# Substitutions in a minibinder against an IraD/Gp25-like domain-containing protein

The target is an IraD/Gp25-like domain-containing protein.

Target sequence: MASFGVALPVTRNDVNGYTVIDDFKTLIKQNLKMLILTAPGERVMTPNFGVGVRNYLFQNVGSEVFSEIENKIREQVKRYLSGVTILQVKFDSTGIDRNTLGLSIFYSVSDIGITDLLKFTI

Starting binder: GDYEQEERDIVFRGEIRRAHVFKDDDEILLLFEPGEDGKPEAYTVDELREQFPDDDALREYLERLLQ

All structures and binding outcomes here are computed predictions, with no measurements behind them.

## The hydrophobic patch and target K90

Mutant F22Y is flagged as lower in predicted affinity than the starting binder, which remains the baseline. F22, on the binder's second strand, lies against target F106, T115, D116 and L117. With tyrosine there, the binder cannot be placed reliably on the target. The only addition is a hydroxyl, so this largely nonpolar site probably lacks the room or a hydrogen-bond partner for it.

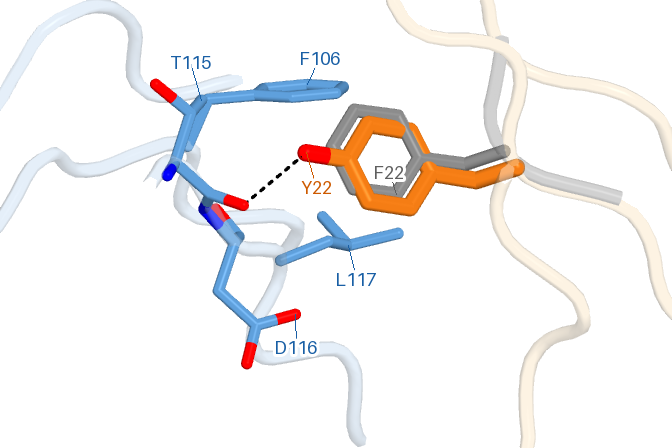
F22Y, with the old side chain in gray, the new one in orange, and target F106, T115, D116 and L117 in blue. Only one of the repeated predictions is pictured each time, with dashes for its possible hydrogen bonds; the description keeps to bonds found in a majority of the models.

The E47R variant of the binder loses predicted affinity. E47, on the binder's first helix, forms a salt bridge with target K90, whereas the arginine mutant has no well-defined binding mode. A likely cause is the removal of a well-placed carboxylate, which leaves the lysine facing another positive group.

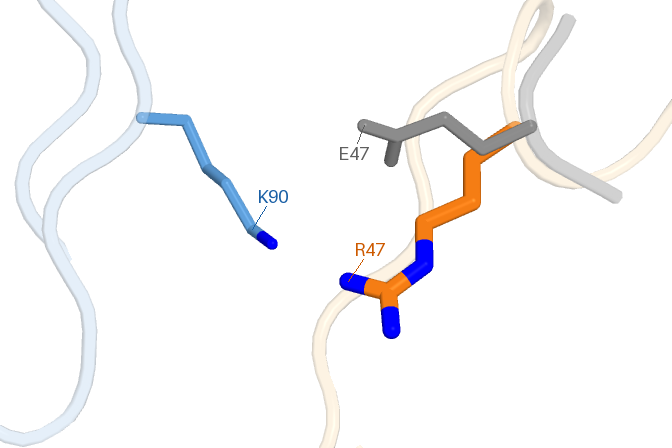
Binder substitution E47R beside target K90.

The computed outcome for Y3D with A42Y, relative to the baseline, is a large loss. Binder Y3, in the N-terminal loop, rests on target L117 and K119. Binder A42, on the fourth strand, fits against target Q88, K90 and F106 and makes a backbone hydrogen bond to K90. The mutant's position on the target is uncertain. Losing a ring at position 3 or crowding one into position 42 could each be responsible.

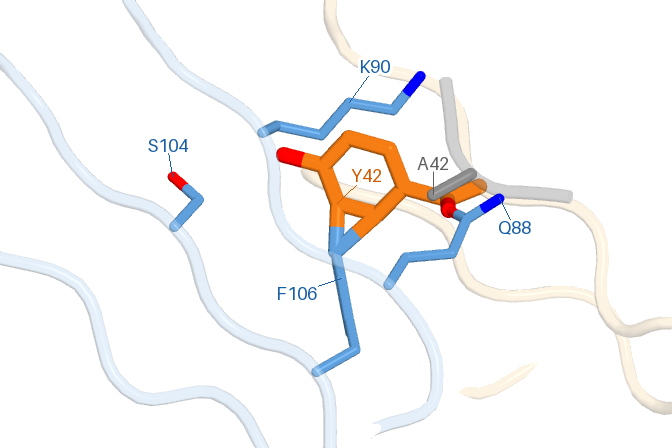
Binder substitution A42Y with target Q88, K90, S104 and F106.

## The binder's sheet and its loops

The mutant combining I10V and K39G registers a rise in predicted affinity and becomes the baseline. Neither binder position, 10 on the first strand or 39 in a loop, touches the target consistently before or after. Elsewhere, binder L29 loses contact with target L117, which does not explain the gain. Glycine may let the loop adopt a more favorable shape, but its effect cannot be separated from that of the valine.

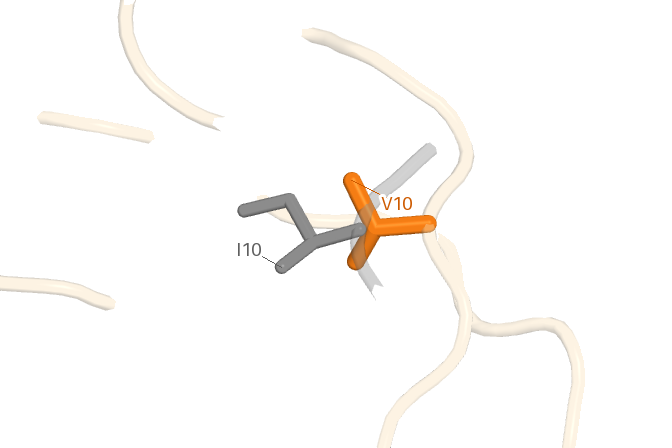
Binder substitution I10V, with no target residue near enough to be drawn.

The F22V variant is predicted to lose much of its affinity. In the baseline, binder F22 covers target F106, D116 and L117, and with valine no dependable arrangement of the complex emerges. Valine is nonpolar but short and branched. Together with the tyrosine result, this suggests that the site depends on the size and flat shape of phenylalanine as well as its hydrophobicity.

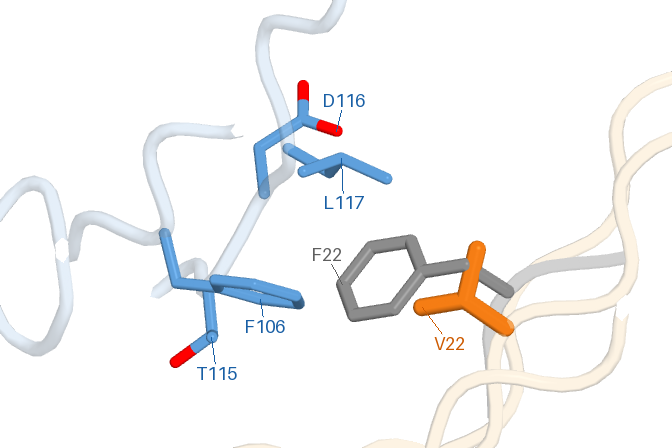
F22V laid onto the earlier design's pose, with target F106, T115, D116 and L117.

For Y3D with A42V, the modelled outcome against the baseline is a large loss. The binding mode becomes uncertain, so neither the contacts of binder Y3 with target L117 and K119 nor those of binder A42 with target Q88, K90 and F106 can be traced in the mutant. Valine is much smaller than the tyrosine tried earlier, yet this pair also fares badly. The shared Y3D may be the cause, or position 42 may accept little beyond alanine.

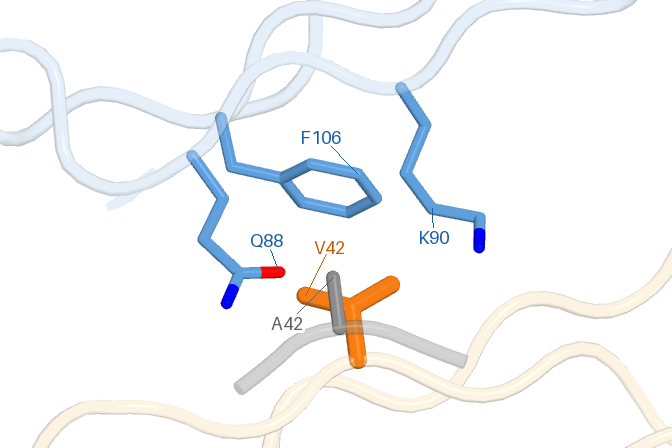
Binder substitution A42V with target Q88, K90 and F106.

Mutant L30I moves predicted affinity up and is carried forward. Binder position 30 lies on the third strand, between the target-facing L29 and L31, and neither leucine nor isoleucine makes lasting contact with the target. The contacts therefore offer no explanation. Beta-branched residues generally favor strands, so isoleucine may steady the segment that presents those neighbors.

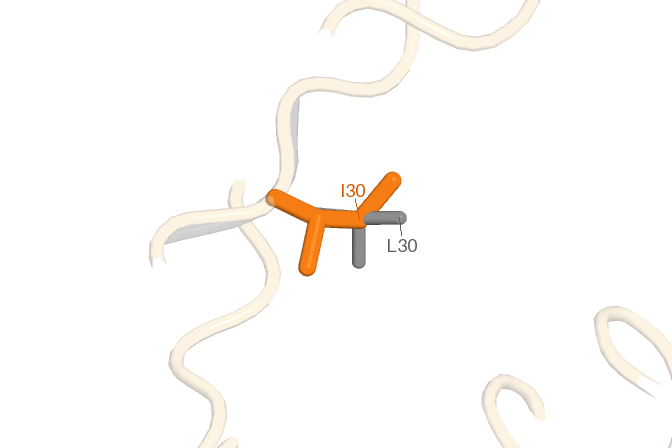
Binder substitution L30I, with no target residue close enough to show.

The L29W variant loses affinity in the prediction. Binder L29 touches target F106 and K119 in the baseline, while tryptophan spreads across target K90, S104, F106 and L117. Binder D24 gains a salt bridge to target K119, but binder A42 no longer packs against target K90. The wider footprint brings no net benefit, possibly because the bulky ring disturbs the fit of the adjacent strand.

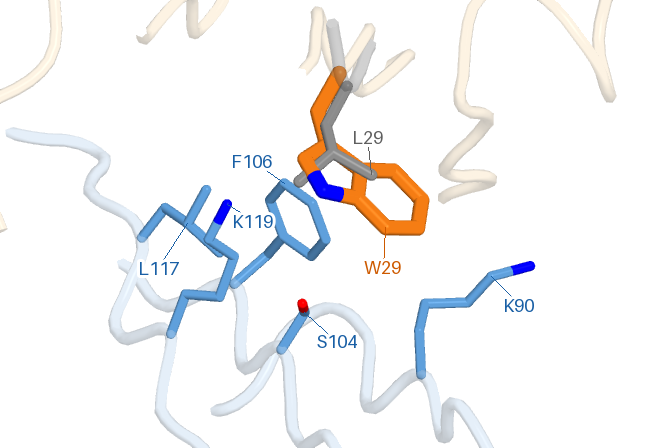
Binder substitution L29W among target K90, S104, F106, L117 and K119.

The predicted binding outcome for D26E is a gain, and this mutant becomes the baseline. Binder D26, in the loop between the second and third strands, has no stable target partner. Glutamate is one methylene longer and forms a salt bridge with target K119, as binder D24 now does too. Binder L29 shifts from target K119 to K90, binder E27 stops packing against K119, and binder A42 loses its backbone hydrogen bond to K90. The added charge pairing appears to outweigh these losses.

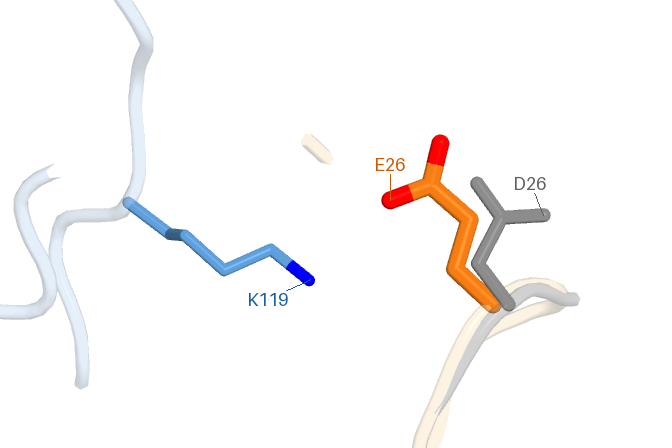
Binder substitution D26E beside target K119.

Mutant L31A is flagged as sharply down in computed affinity. In the baseline, L31 reaches from the binder's third strand to target L87, Q88 and F106, of which alanine retains only F106. Binder P40 also loses its packing and backbone hydrogen bond with target Q88, and binder L29 parts from target K90. The leucine probably fills space that keeps the nearby loop seated on the target strand.

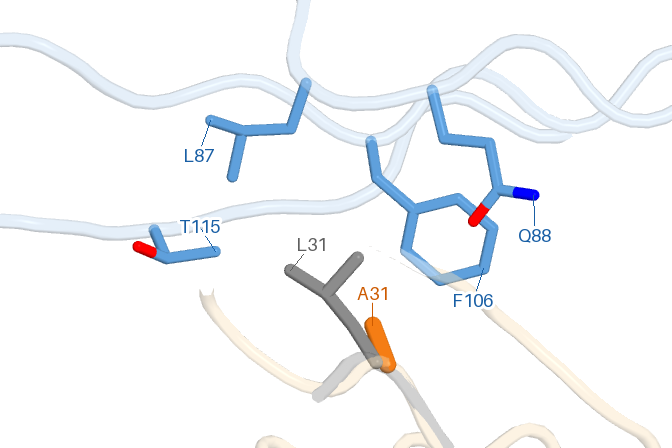
Binder substitution L31A with target L87, Q88, F106 and T115.

## The edges at target T115 and L87

The H20S variant is expected to bind more weakly than the baseline. H20, on the binder's second strand, leans against target T115, which serine only grazes. Both side chains are polar, so the loss more plausibly reflects the missing reach and packing surface of the histidine ring.

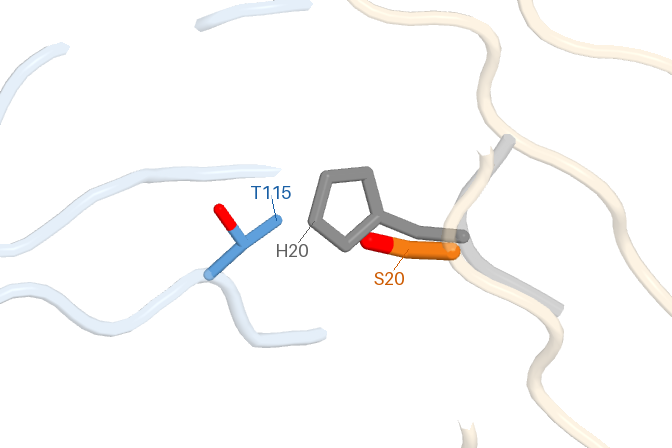
Binder substitution H20S beside target T115.

For G1S with P40H, the computed outcome is a gain, and both substitutions enter the baseline. Binder residue 1 has no persistent target contact in either form. In the loop before the fourth strand, binder H40 keeps proline's contact with target L87 and its backbone hydrogen bond to Q88, but not its packing against Q88. Packing is also lost between binder L31 and target Q88, and between binder A42 and target K90. These changes do not account for the gain, and neither substitution can be credited alone.

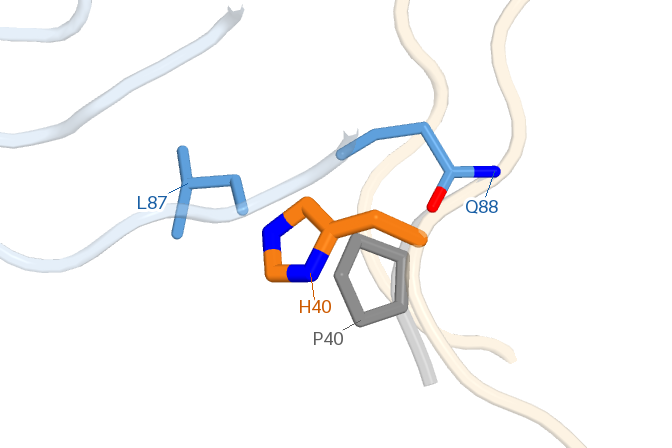
Binder substitution P40H with target L87 and Q88.

## Target F106 and the surrounding contacts

The mutant carrying F22I and E27L shows a steep drop in predicted affinity. In the baseline, binder F22 sits on target F106, T115, D116 and L117, and binder E27, on the third strand, forms a salt bridge with target K119. The mutant has no trustworthy placement. Removing the ring and removing the charge may both contribute, although the earlier substitutions at position 22 suggest that F22I could be costly by itself.

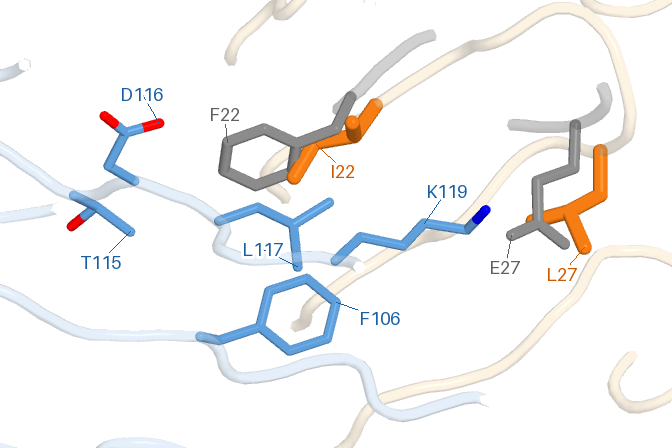
Binder substitutions F22I and E27L with target F106, T115, D116, L117 and K119.

The E47Y variant loses a great deal of modelled affinity. The salt bridge from binder E47 to target K90 disappears, and tyrosine finds no steady partner in its place. Binder L29 also leaves K90. New packing of binder E27 and L29 against target K119, and of binder L31 against target Q88, does not compensate. As with arginine, the result points to the value of the glutamate's pairing with K90.

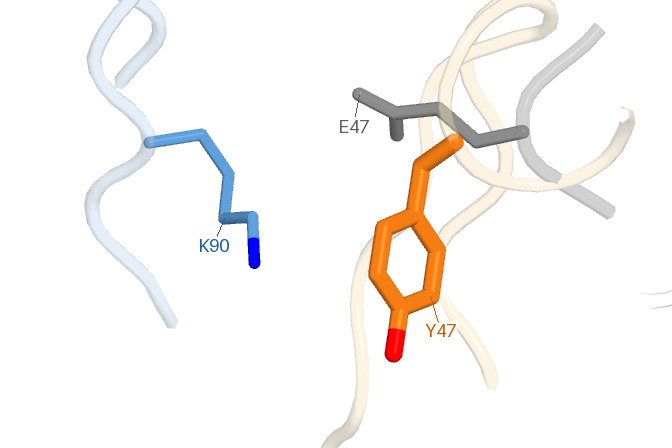
Binder substitution E47Y beside target K90.

The predicted outcome for F22E, compared with the baseline, is a large loss. The ring of binder F22 lies over target F106, T115, D116 and L117, whereas the glutamate mutant cannot be positioned with any certainty. A carboxylate is probably costly to bury against the nonpolar F106 and L117, and it may also be repelled by target D116.

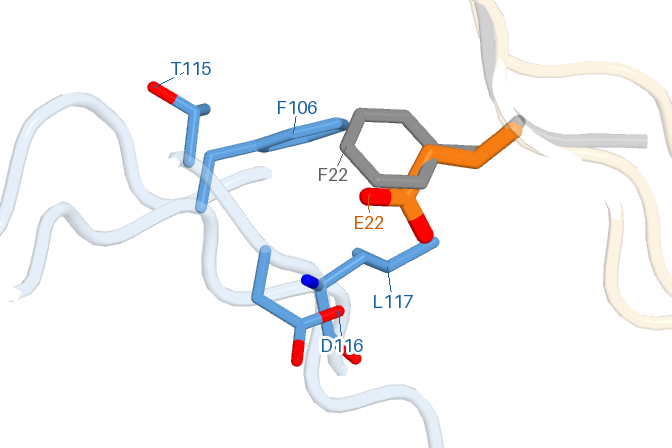
F22E laid onto the earlier design's pose, with target F106, T115, D116 and L117.

The mutant combining G39K and H40P is flagged as far lower in predicted affinity. Both substitutions restore starting residues in the binder's loop. Position 39 still makes no regular target contact, and proline keeps the contact with target L87 and the backbone hydrogen bond to Q88. Binder A42 regains its packing and hydrogen bond with target K90 and binder E27 its packing with target K119, while binder L29 loses K90. The contacts do not explain so large a drop. Loop conformation may matter, through either position or both.

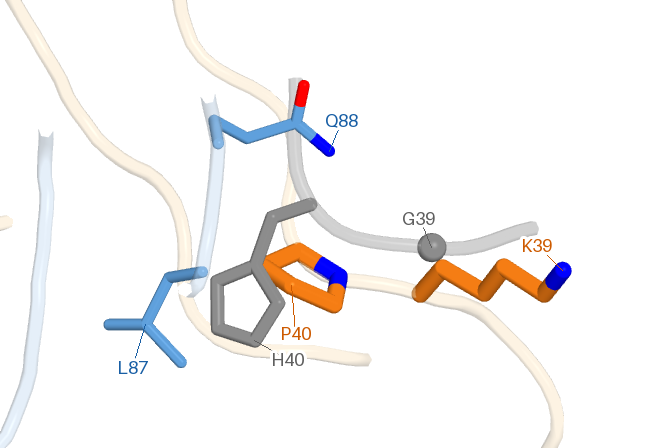
Binder substitutions H40P and G39K with target L87 and Q88.

The variant with H20Y and L29Y loses much of its computed affinity. Binder Y20 rests on target T115, as histidine does. Binder L29 touches target K90 and F106, whereas Y29 lies against target S104, F106, L117 and K119 and hydrogen-bonds to S104 and K119. Binder A42 also recovers its packing and backbone hydrogen bond with target K90. These added contacts leave the loss unexplained. The result resembles that of L29W and may reflect a poor fit for large rings at position 29, but H20Y could also contribute.

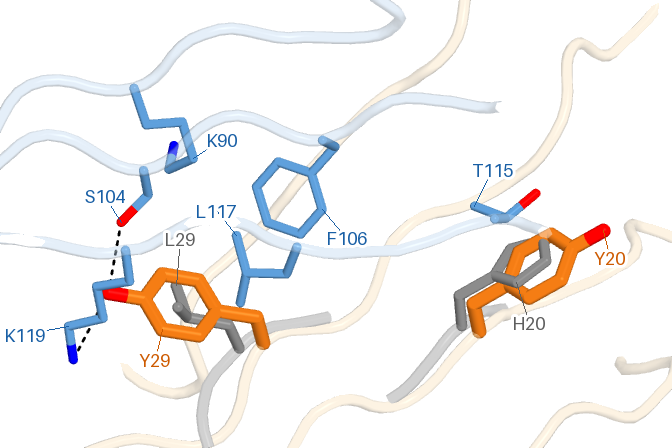
Binder substitutions L29Y and H20Y with target K90, S104, F106, T115, L117 and K119.

For E47D, the modelled outcome against the baseline is a large loss. Aspartate keeps the salt bridge with target K90, but binder D24 and E26 lose theirs with target K119, and binder L29 moves from target K90 to L117. Binder E27 gains packing against target K119, and binder L31 against target Q88. The shorter side chain may reach K90 only by shifting the binder, at the expense of the charge pairs around K119.

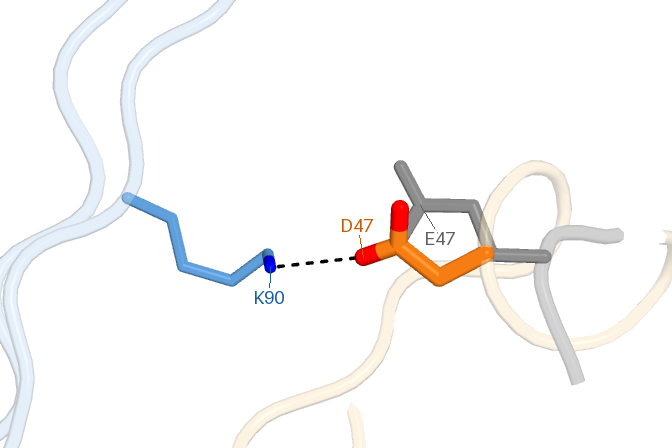
Binder substitution E47D beside target K90.

## The whole interface

The best design is the baseline established by G1S with P40H, which also carries I10V, D26E, L30I and K39G. It is predicted to bind far better than the starting binder, and its interface is modelled with confidence.

Final binder: SDYEQEERDVVFRGEIRRAHVFKDDEEILILFEPGEDGGHEAYTVDELREQFPDDDALREYLERLLQ

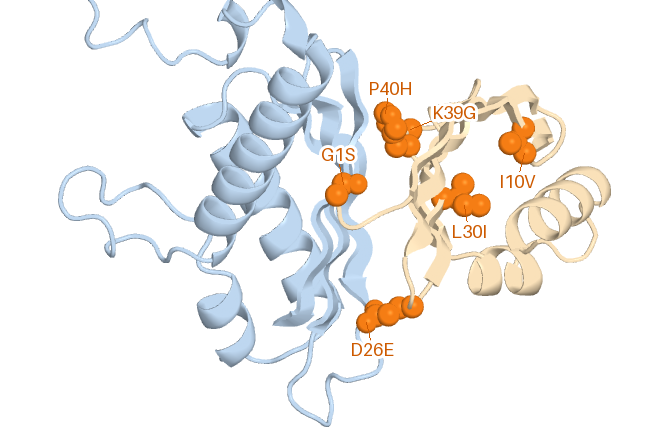
The final complex, with the target in pale blue, the binder in pale orange, and side chains that differ from the start as orange spheres.

The predictions favor a closely fitted nonpolar center over target F106 and L117. Binder position 22 does best with phenylalanine: tyrosine is worse, and valine and glutamate are far worse. Leucine suits positions 29 and 31, where tryptophan and alanine, respectively, are unfavorable. At the edges, binder H20 is preferred to serine against target T115, and binder Q5, which is never varied, hydrogen-bonds to that residue's backbone. The aromatic Y3 and small A42 of the binder appear worth keeping, although they are only ever changed together.

Around this center, the predictions favor acidic side chains that reach the target's lysines. Binder D24, E26 and E27 pair with target K119, and binder E47 pairs with target K90, where even aspartate is a poor replacement. The binder loop beside target L87 and Q88 fares better with glycine and histidine at positions 39 and 40 than with lysine and proline, and isoleucine is preferred to leucine at position 30, possibly through effects on the binder's own shape. The computed results argue against placing charge in the nonpolar center, trimming the side chains that fill it, or adding large rings merely to gain contacts.